Substitutions in a nanobody against a bacterial DUF1508 domain-containing protein

The starting design is a 124-residue nanobody that sits across the strands and adjoining loops of a bacterial DUF1508 domain-containing protein, using all three CDRs and part of its framework. All structures and effects on binding are computed, and none has been tested experimentally.

Target sequence: MFEVFQSESTGKFYFRLKAGNGEVILQSQAYKDKSGALNGVESVKKNGASEDNFETKEAANGKGYFLLKAGNGQTIGQSQQYKTASGLKNGIQSIIKNSGGEVKDLTA

Starting design: EVQLLESGGGEVQPGGSLRLSCAASGFDIEFQWMSWYRQAPGKQREWVSTISFDGGTEYAESVKGRFTISRDNAKNTLYLQMSSLRAEDTAVYYCATLAFPPDRLGRSRIKEYWGQGTLVTVKP

Co-folded model of the target and the binder:
């Protein structure tokens, strides 16, 4: 399930993708307006079904994470950090499974 | 522009406590991984603690049970509450994050952002 929401601190808009257990599996960048966040959700639906669109990386603390990329190389969202390679791979599969989910607009 | 500014460092006796602060601007800390690192003289920078965008916390074994990472989302400020301080905790402490703000062409690339650091000295 996707959630679209607005920061009370900055007024910026975001989306996130949750797995069935409520875990946040993908976090977006900040958007100036809600239409940007909604376009970002559509980009996840378009790109998030294919393993080819995920770039894996290592953070400075040694943990792995991944980025979901659009066709032009833009980063759509960032994963959690994982201690193990298997956790990271399961995270990618969770995105693929959930990338066609419904959108909950928390700004309404 | 993303900026991180640490404060709250100083001198403390062994067994003492300090709270470090990291004021963030240009992004919302609530929706990012936020970390503390430290670098003692003559040593490599080491990871201390991380708070995730879902609120989960992790700690290096050397500080577990003595340090607490937290944040105040309304103030956009990250904290490290340090207690039971020891001489080996003497270091410059840094806050850090990974973010991907859009550039002027609308492209978003992951980057590491670091504060300037705040010195903690635990007296012998």
């Amino acid at each position: 399930m996707f959630e679209v929401f607005q920061s009370e601190s900055t007024g910026k808009f975001y989306f996130r993708l949750k797995a069935g257990n409520g875990e946040v599996i993908l976090q977006s960048q900040a958007y100036k307006d809600k239409s940007g966040a909604l376009n970002g959700v559509e980009s996840v639906k378009k790109n998030g079904a294919s393993e080819d669109n995920f770039e894996t990386k290592e953070a400075a603390n040694g943990k792995g994470y991944f980025l979901l990329k659009a066709g032009n190389g833009q980063t759509i969202g960032q994963s959690q950090q994982y201690k193990t390679a298997s956790g990271l791979k399961n995270g990618i599969q969770s995105i693929i499974k959930n990338s066609g989910g419904e959108v909950k607009d928390l700004t309404a | 522009e993303v900026q991180l500014l640490e404060s709250g460092g100083g001198e403390v006796q062994p067994g003492g406590s300090l709270r470090l602060s990291c004021a963030a601007s240009g992004f919302d800390i609530e929706f990012q991984w936020m970390s503390w690192y430290r670098q003692a003289p003559g040593k490599q920078r080491e990871w201390v603690s991380t708070i995730s965008f879902d609120g989960g916390t992790e700690y290096a074994e050397s500080v577990k049970g003595r340090f607490t990472i937290s944040r105040d989302n309304a103030k956009n400020t990250l904290y490290l509450q340090m207690s039971s301080l020891r001489a080996e905790d003497t270091a410059v402490y840094y806050c850090a994050t990974l973010a991907f703000p859009p550039d002027r062409l609308g492209r978003s690339r992951i980057k590491e952002y670091w504060g300037q650091g705040t010195l903690v000295t635990v007296k012998p």

Numbering is sequential along each chain and follows no antibody scheme. In CDR1, D28 hydrogen-bonds to target S7, T10 and Y14, F31 lies against target F5, Y14 and Q27, and W33 rests on target Q80 and Q81. In CDR2, E58 forms salt bridges with target K63 and K83. In CDR3, F100 covers target S28, Q29, T75, G77 and Q78. Each variant is made from and compared with the working design, the best binder so far.

1. E58W+G106N is predicted to be neutral for binding. W58 trades both salt bridges for packing against target K63, while N106 loses a backbone hydrogen bond to target Q74. New contacts, including a bond from binder W33 to the target S79 backbone, may compensate. The starting design remains the working design.

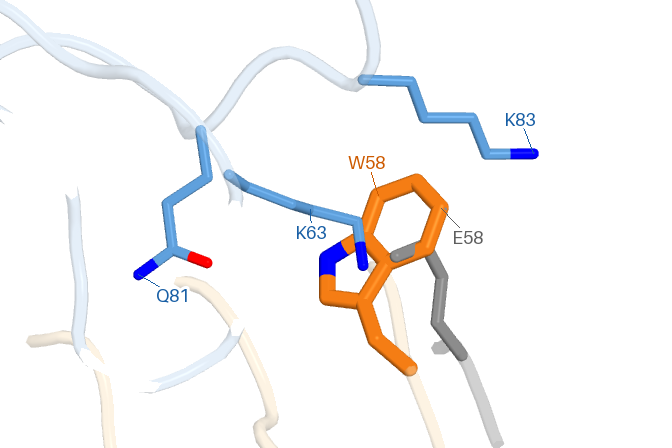
E58W near target K63, Q81 and K83, with the old side chain gray, the new one orange and target residues blue. Each close-up shows one of several predicted models, with close polar atoms joined by dashes; a bond that most other predictions lack is treated as absent in the text.

2. The binder is changed by W33D+P101G, and the predicted result is impaired binding. No reliable pose emerges. Aspartate replaces the ring that covered target Q80 and Q81 with a small charged group, and glycine may loosen CDR3 where proline made no steady contact.

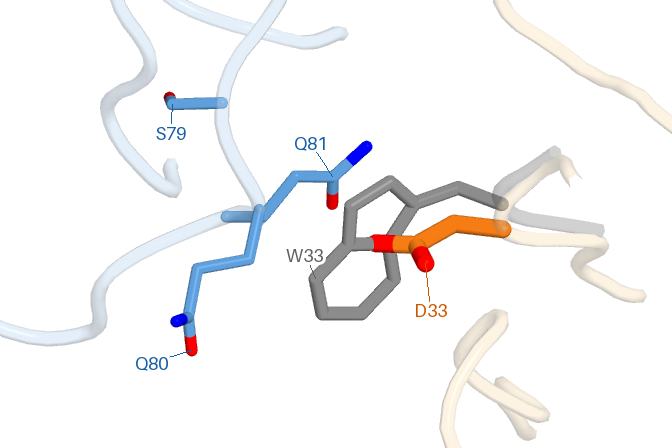
W33D beside target S79, Q80 and Q81.

3. The computed outcome of D28K+F100I is a loss of binding. The binder cannot be placed with confidence. Lysine reverses the charge at position 28 and cannot accept hydrogen bonds from target hydroxyls, while isoleucine removes the broad F100 ring; either may contribute.

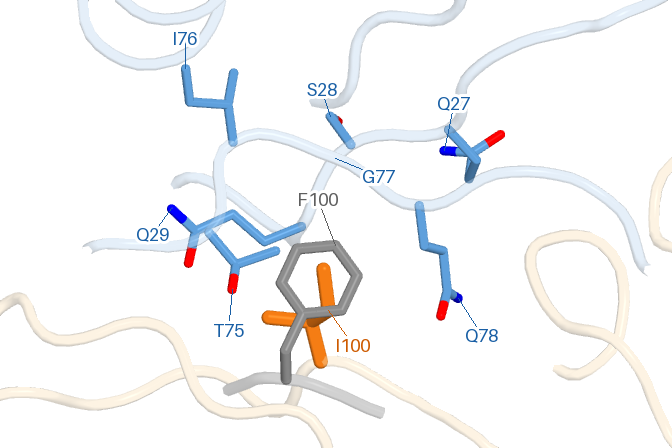
F100I near target S28, Q29, T75 and G77.

4. Against the working design, D28V+W33D is predicted to give a far poorer binder. The pose is again uncertain. Valine has no polar group for target S7, T10 and Y14, which plausibly compounds the loss of the W33 ring.

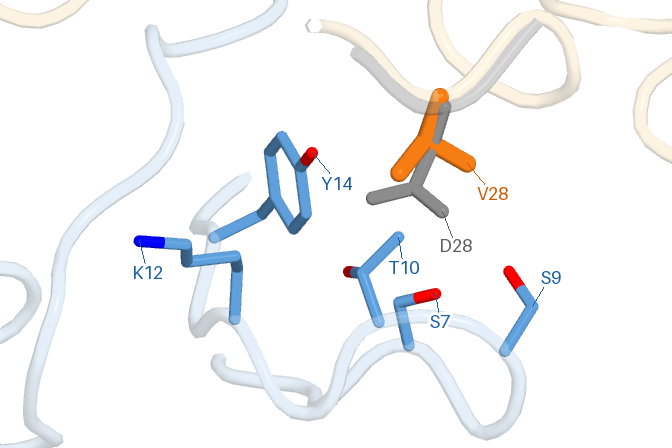
D28V near target S7, T10 and Y14.

5. In the R109D+I110V variant, the binder's modeled hold on the target is stronger. R109 only grazed target T75, whereas D109 hydrogen-bonds to it, contacts target L67 and forms a salt bridge with target K69, apparently outweighing the like charge of nearby target E55. V110 keeps target L67 and exchanges K57 and Y65 for Q78. This variant becomes the working design.

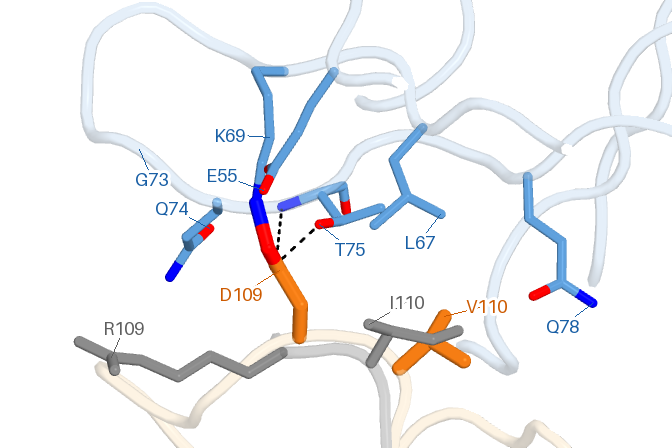
R109D+I110V with target E55, L67, K69, T75 and Q78.

6. D28T+W33D is predicted to be strongly unfavorable for binding. Neither new residue keeps a steady contact, and the binder shifts on the target. The bond from binder D54 to target Q80 and the salt bridge from binder D109 to target K69 also disappear, suggesting that CDR1 helps position the other loops.

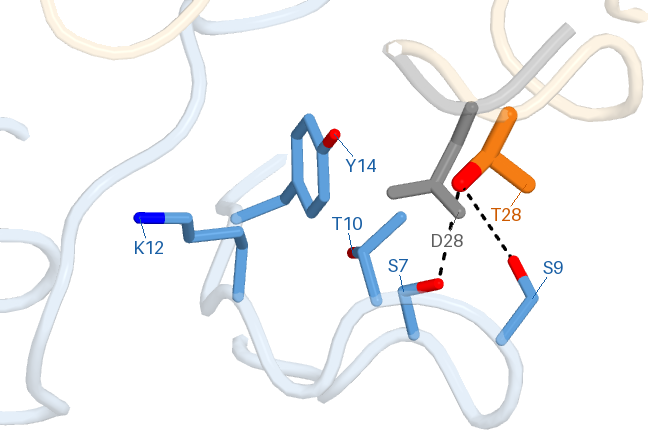
D28T beside target S7, T10 and Y14.

7. The binder is changed by F53I+F100W, and modeled binding suffers. W100 reaches the same target residues as F100. I53 retains target Q27 but gives up V24, S79 and Q80, and binder D54 loses its bond to Q80. Reduced CDR2 contact may be responsible, although the larger ring at position 100 is not excluded.

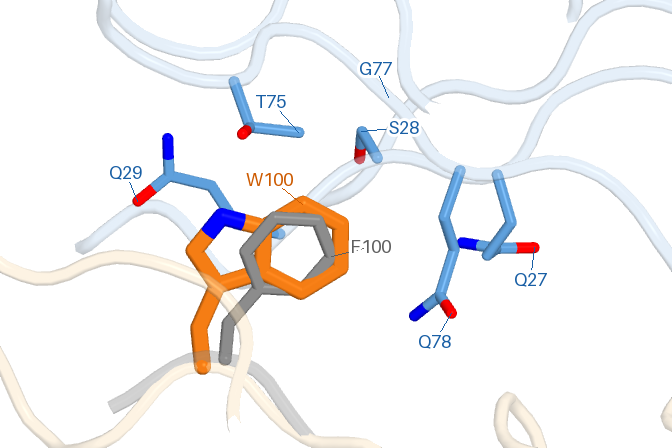
F100W against target S28, Q29, T75 and Q78.

8. The expected outcome of D28Q+F31D is a large loss of binding. No dependable pose is found. Glutamine is longer than aspartate and uncharged, while D31 puts a charge where a ring met target F5 and Y14, so two neighboring contacts are probably disrupted together.

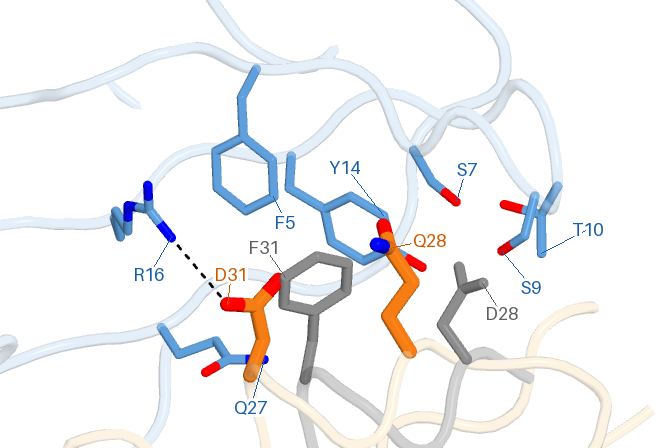
D28Q+F31D near target F5, S7, T10 and Y14.

9. Relative to the working design, E58Q+E112G is predicted to yield a poorer binder. Q58 hydrogen-bonds to target K63 but forms neither salt bridge, and G112 loses a marginal contact with target A60. Since variant 1 tolerates losing those bridges, glycine at position 112 may be the costlier change, perhaps through added flexibility.

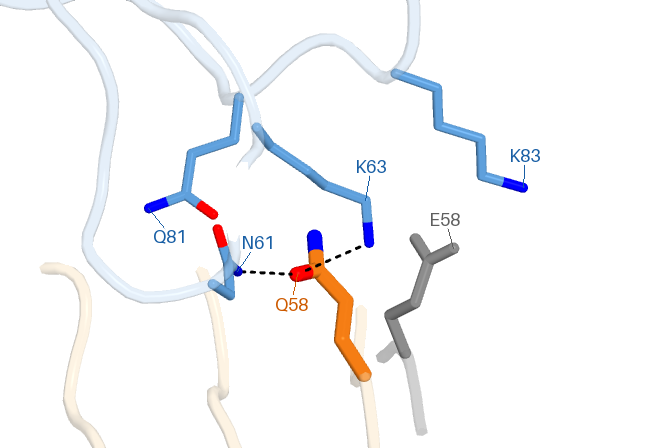
E58Q near target K63 and K83.

10. In the W33L+F100S variant, the binder's predicted hold is essentially unchanged. L33 retains only target Q81, S100 retains only target Q29, and binder Q32 loses a bond to target Q78. The contacts do not explain this tolerance, but neither ring appears indispensable. The substitutions are not carried forward.

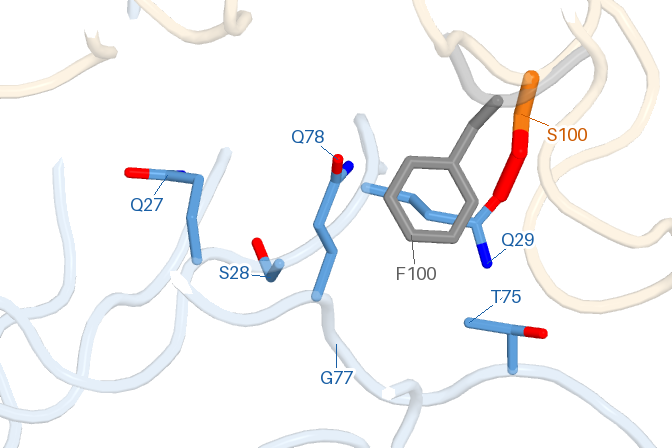
F100S near target S28, Q29 and T75.

11. S52Y+E112I is computed to be unfavorable for binding. Where S52 only brushed target Q80, Y52 hydrogen-bonds to target N61 and Q81. However, binder Y37, D54 and E58 lose polar links to target N61, Q80 and K83, respectively, and I112 makes no steady contact. The bulky tyrosine may displace more than it adds.

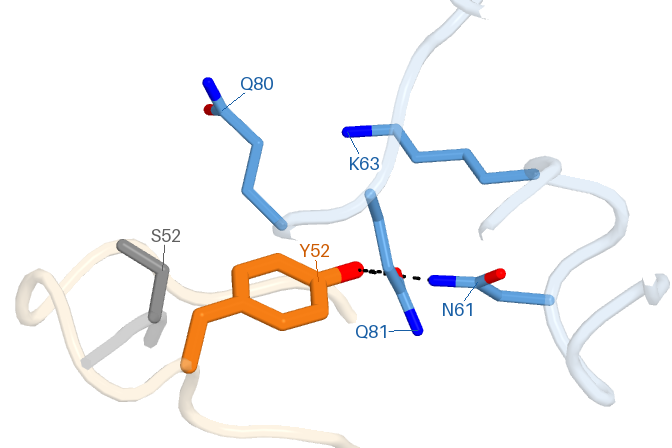
S52Y beside target N61, Q80 and Q81.

12. The binder is changed by D28S+L105I, and a predicted impairment follows. I105 gains packing on target Q29 and Y31, where leucine had no stable contact, but S28 merely skims target S7, T10 and Y14. Serine seems unable to replace the carboxylate's hydrogen bonds.

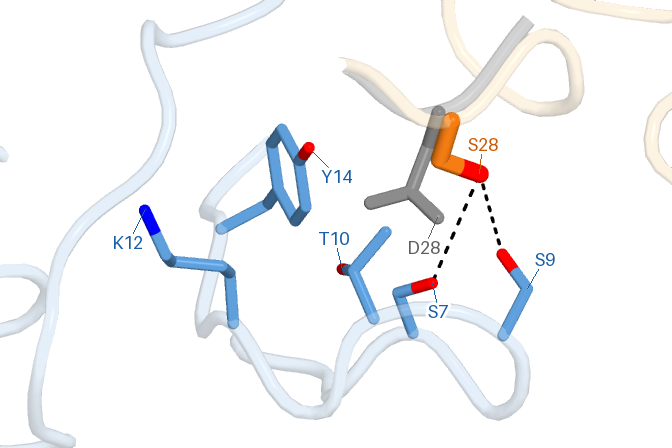
D28S with target S7, S9, T10 and Y14.

13. The modeled outcome of D28L+W33D is a large loss of binding. The binder's placement is unresolved. Leucine resembles aspartate in shape but has no hydrogen-bonding side chain, and D33 again introduces charge at a packing position.

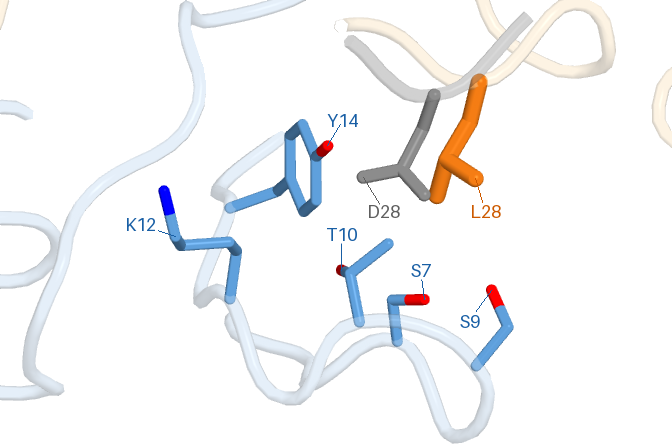
D28L near target S7, T10 and Y14.

14. Against the working design, W33Y+G56H is predicted to give a better binder. Y33 preserves packing on target Q80 and Q81 and adds hydrogen bonds to Q80 and the Q81 backbone, a plausible fit for this polar loop. H56, like glycine, has no steady contact, while CDR3 gains contacts with target Q29, A30 and I76. Both substitutions are carried forward.

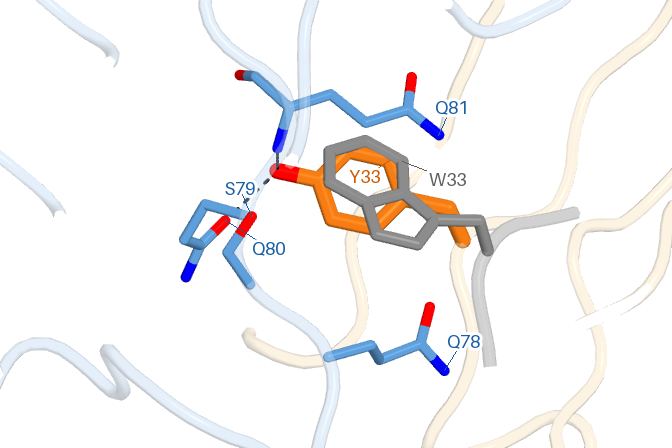
W33Y against target S79, Q80 and Q81.

15. In the D28T+E112W variant, the binder's computed hold is much weaker. T28 loses the bonds to target T10 and Y14, and W112 exchanges a bond to the target A60 backbone for packing on A59 and A60. The CDR3 contacts gained in variant 14 also vanish. The added packing apparently cannot offset these losses.

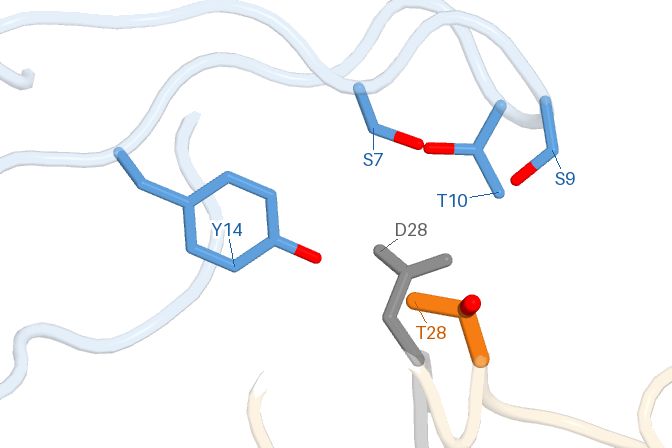
D28T near target S7, S9, T10 and Y14.

16. F31M+P102W is expected to be strongly unfavorable for binding. M31 still meets target F5 and Y14. P102 touched target A30, but W102 spreads over the patch that binder F100 covers in the working design. The pose shifts, and binder Q32 and Y37 lose bonds to target Q78 and N61, suggesting that the larger residue forces a poorer fit.

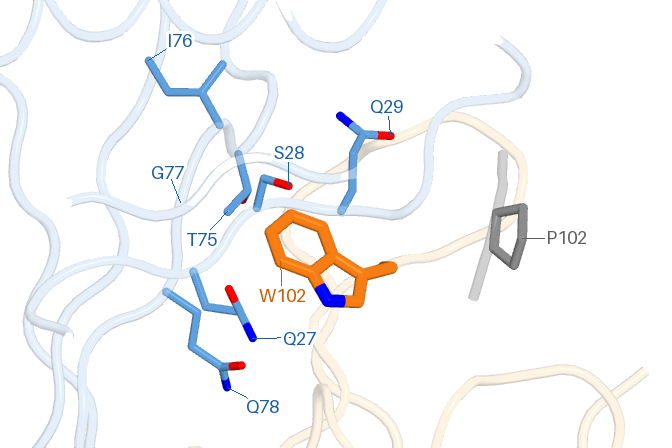
P102W near target S28, Q29, T75 and I76, with the old binder laid onto the new pose.

17. The binder is changed by Y33V+L98V, with no net effect predicted. V33 keeps only its packing on target Q81, and several CDR3 contacts are lost. V98 stays on target Y65 and adds a backbone bond to target Q78, which may compensate. The working design stands.

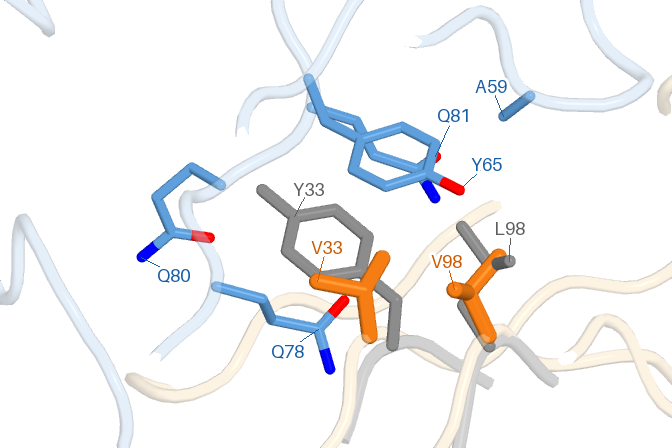
Y33V+L98V with target Y65, Q78, Q80 and Q81.

18. The predicted outcome of F53Q+D54N is a gain in binding. Q53 gives up most of the ring's packing, while position 54 switches from target Q80 to hydrogen bonds with target E23 and the V24 backbone. Removing a negative charge plausibly lets CDR2 approach the acidic E23, outweighing losses such as the bond from binder Y33 to target Q80. This variant becomes the working design.

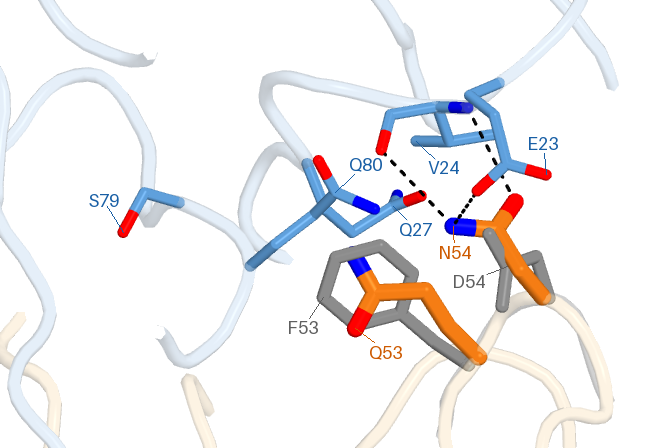
F53Q+D54N near target E23, V24, Q27 and Q80.

19. Compared with the working design, N54D+L98T is predicted to yield a poorer binder. D54 loses contact with target E23 and V24, consistent with charge repulsion. T98 keeps target Y65, leaves A59 and bonds to Q78, while binder D28 and N73 lose bonds to target S7 and S9. Either substitution may contribute.

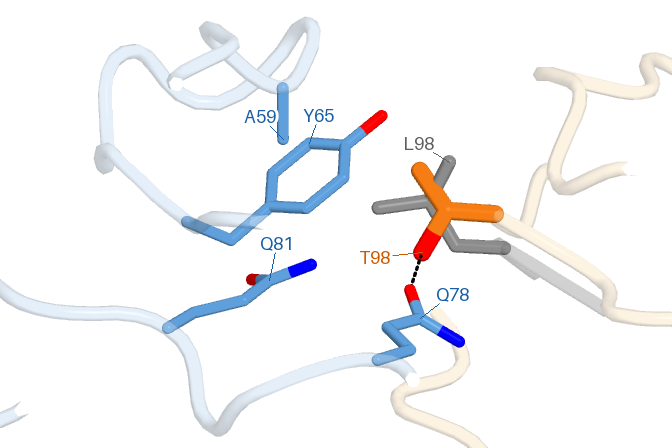
L98T beside target A59, Y65 and Q78.

The best design is variant 18, which carries W33Y+F53Q+D54N+G56H+R109D+I110V. It is predicted to bind far better than the starting design, and its interface is modeled with confidence.

Final design: EVQLLESGGGEVQPGGSLRLSCAASGFDIEFQYMSWYRQAPGKQREWVSTISQNGHTEYAESVKGRFTISRDNAKNTLYLQMSSLRAEDTAVYYCATLAFPPDRLGRSDVKEYWGQGTLVTVKP

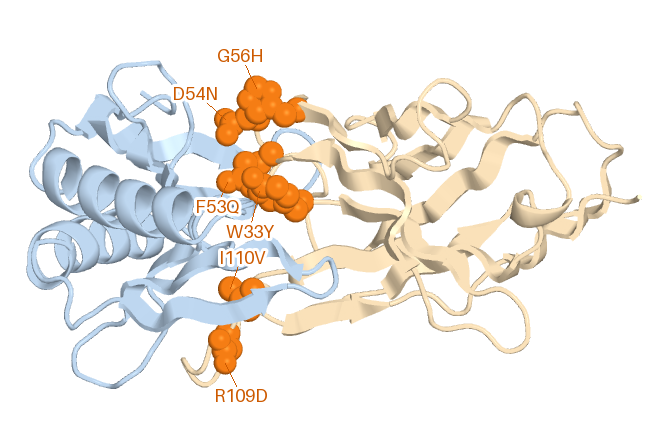
The final complex, with the target pale blue, the binder pale orange and side chains that differ from the start as orange spheres.

The predictions favor aspartate at binder position 28, facing the hydroxyls of target S7, T10 and Y14, with F31 alongside on target F5 and Y14. Every variant replacing D28, F31 or E112 fares worse, although the substitutions always come in pairs, so individual roles are inferred. Binder position 33 appears to need an uncharged side chain that packs against target Q81: tyrosine accompanies a gain, leucine and valine are tolerated, and aspartate always accompanies a loss.

In CDR2, the predictions favor Q53 with a neutral N54, which joins H56 in bonding to target E23 in the final model. In CDR3, they favor D109 bonded to target T75, a compact V110 on target L67 and Q78, and E112 at the target A60 backbone. The E58 salt bridges and the F100 ring appear more replaceable. The changes to avoid are removal of the D28 carboxylate, negative charge at binder positions 31, 33 or 54, and large aromatic side chains at 52 or 102.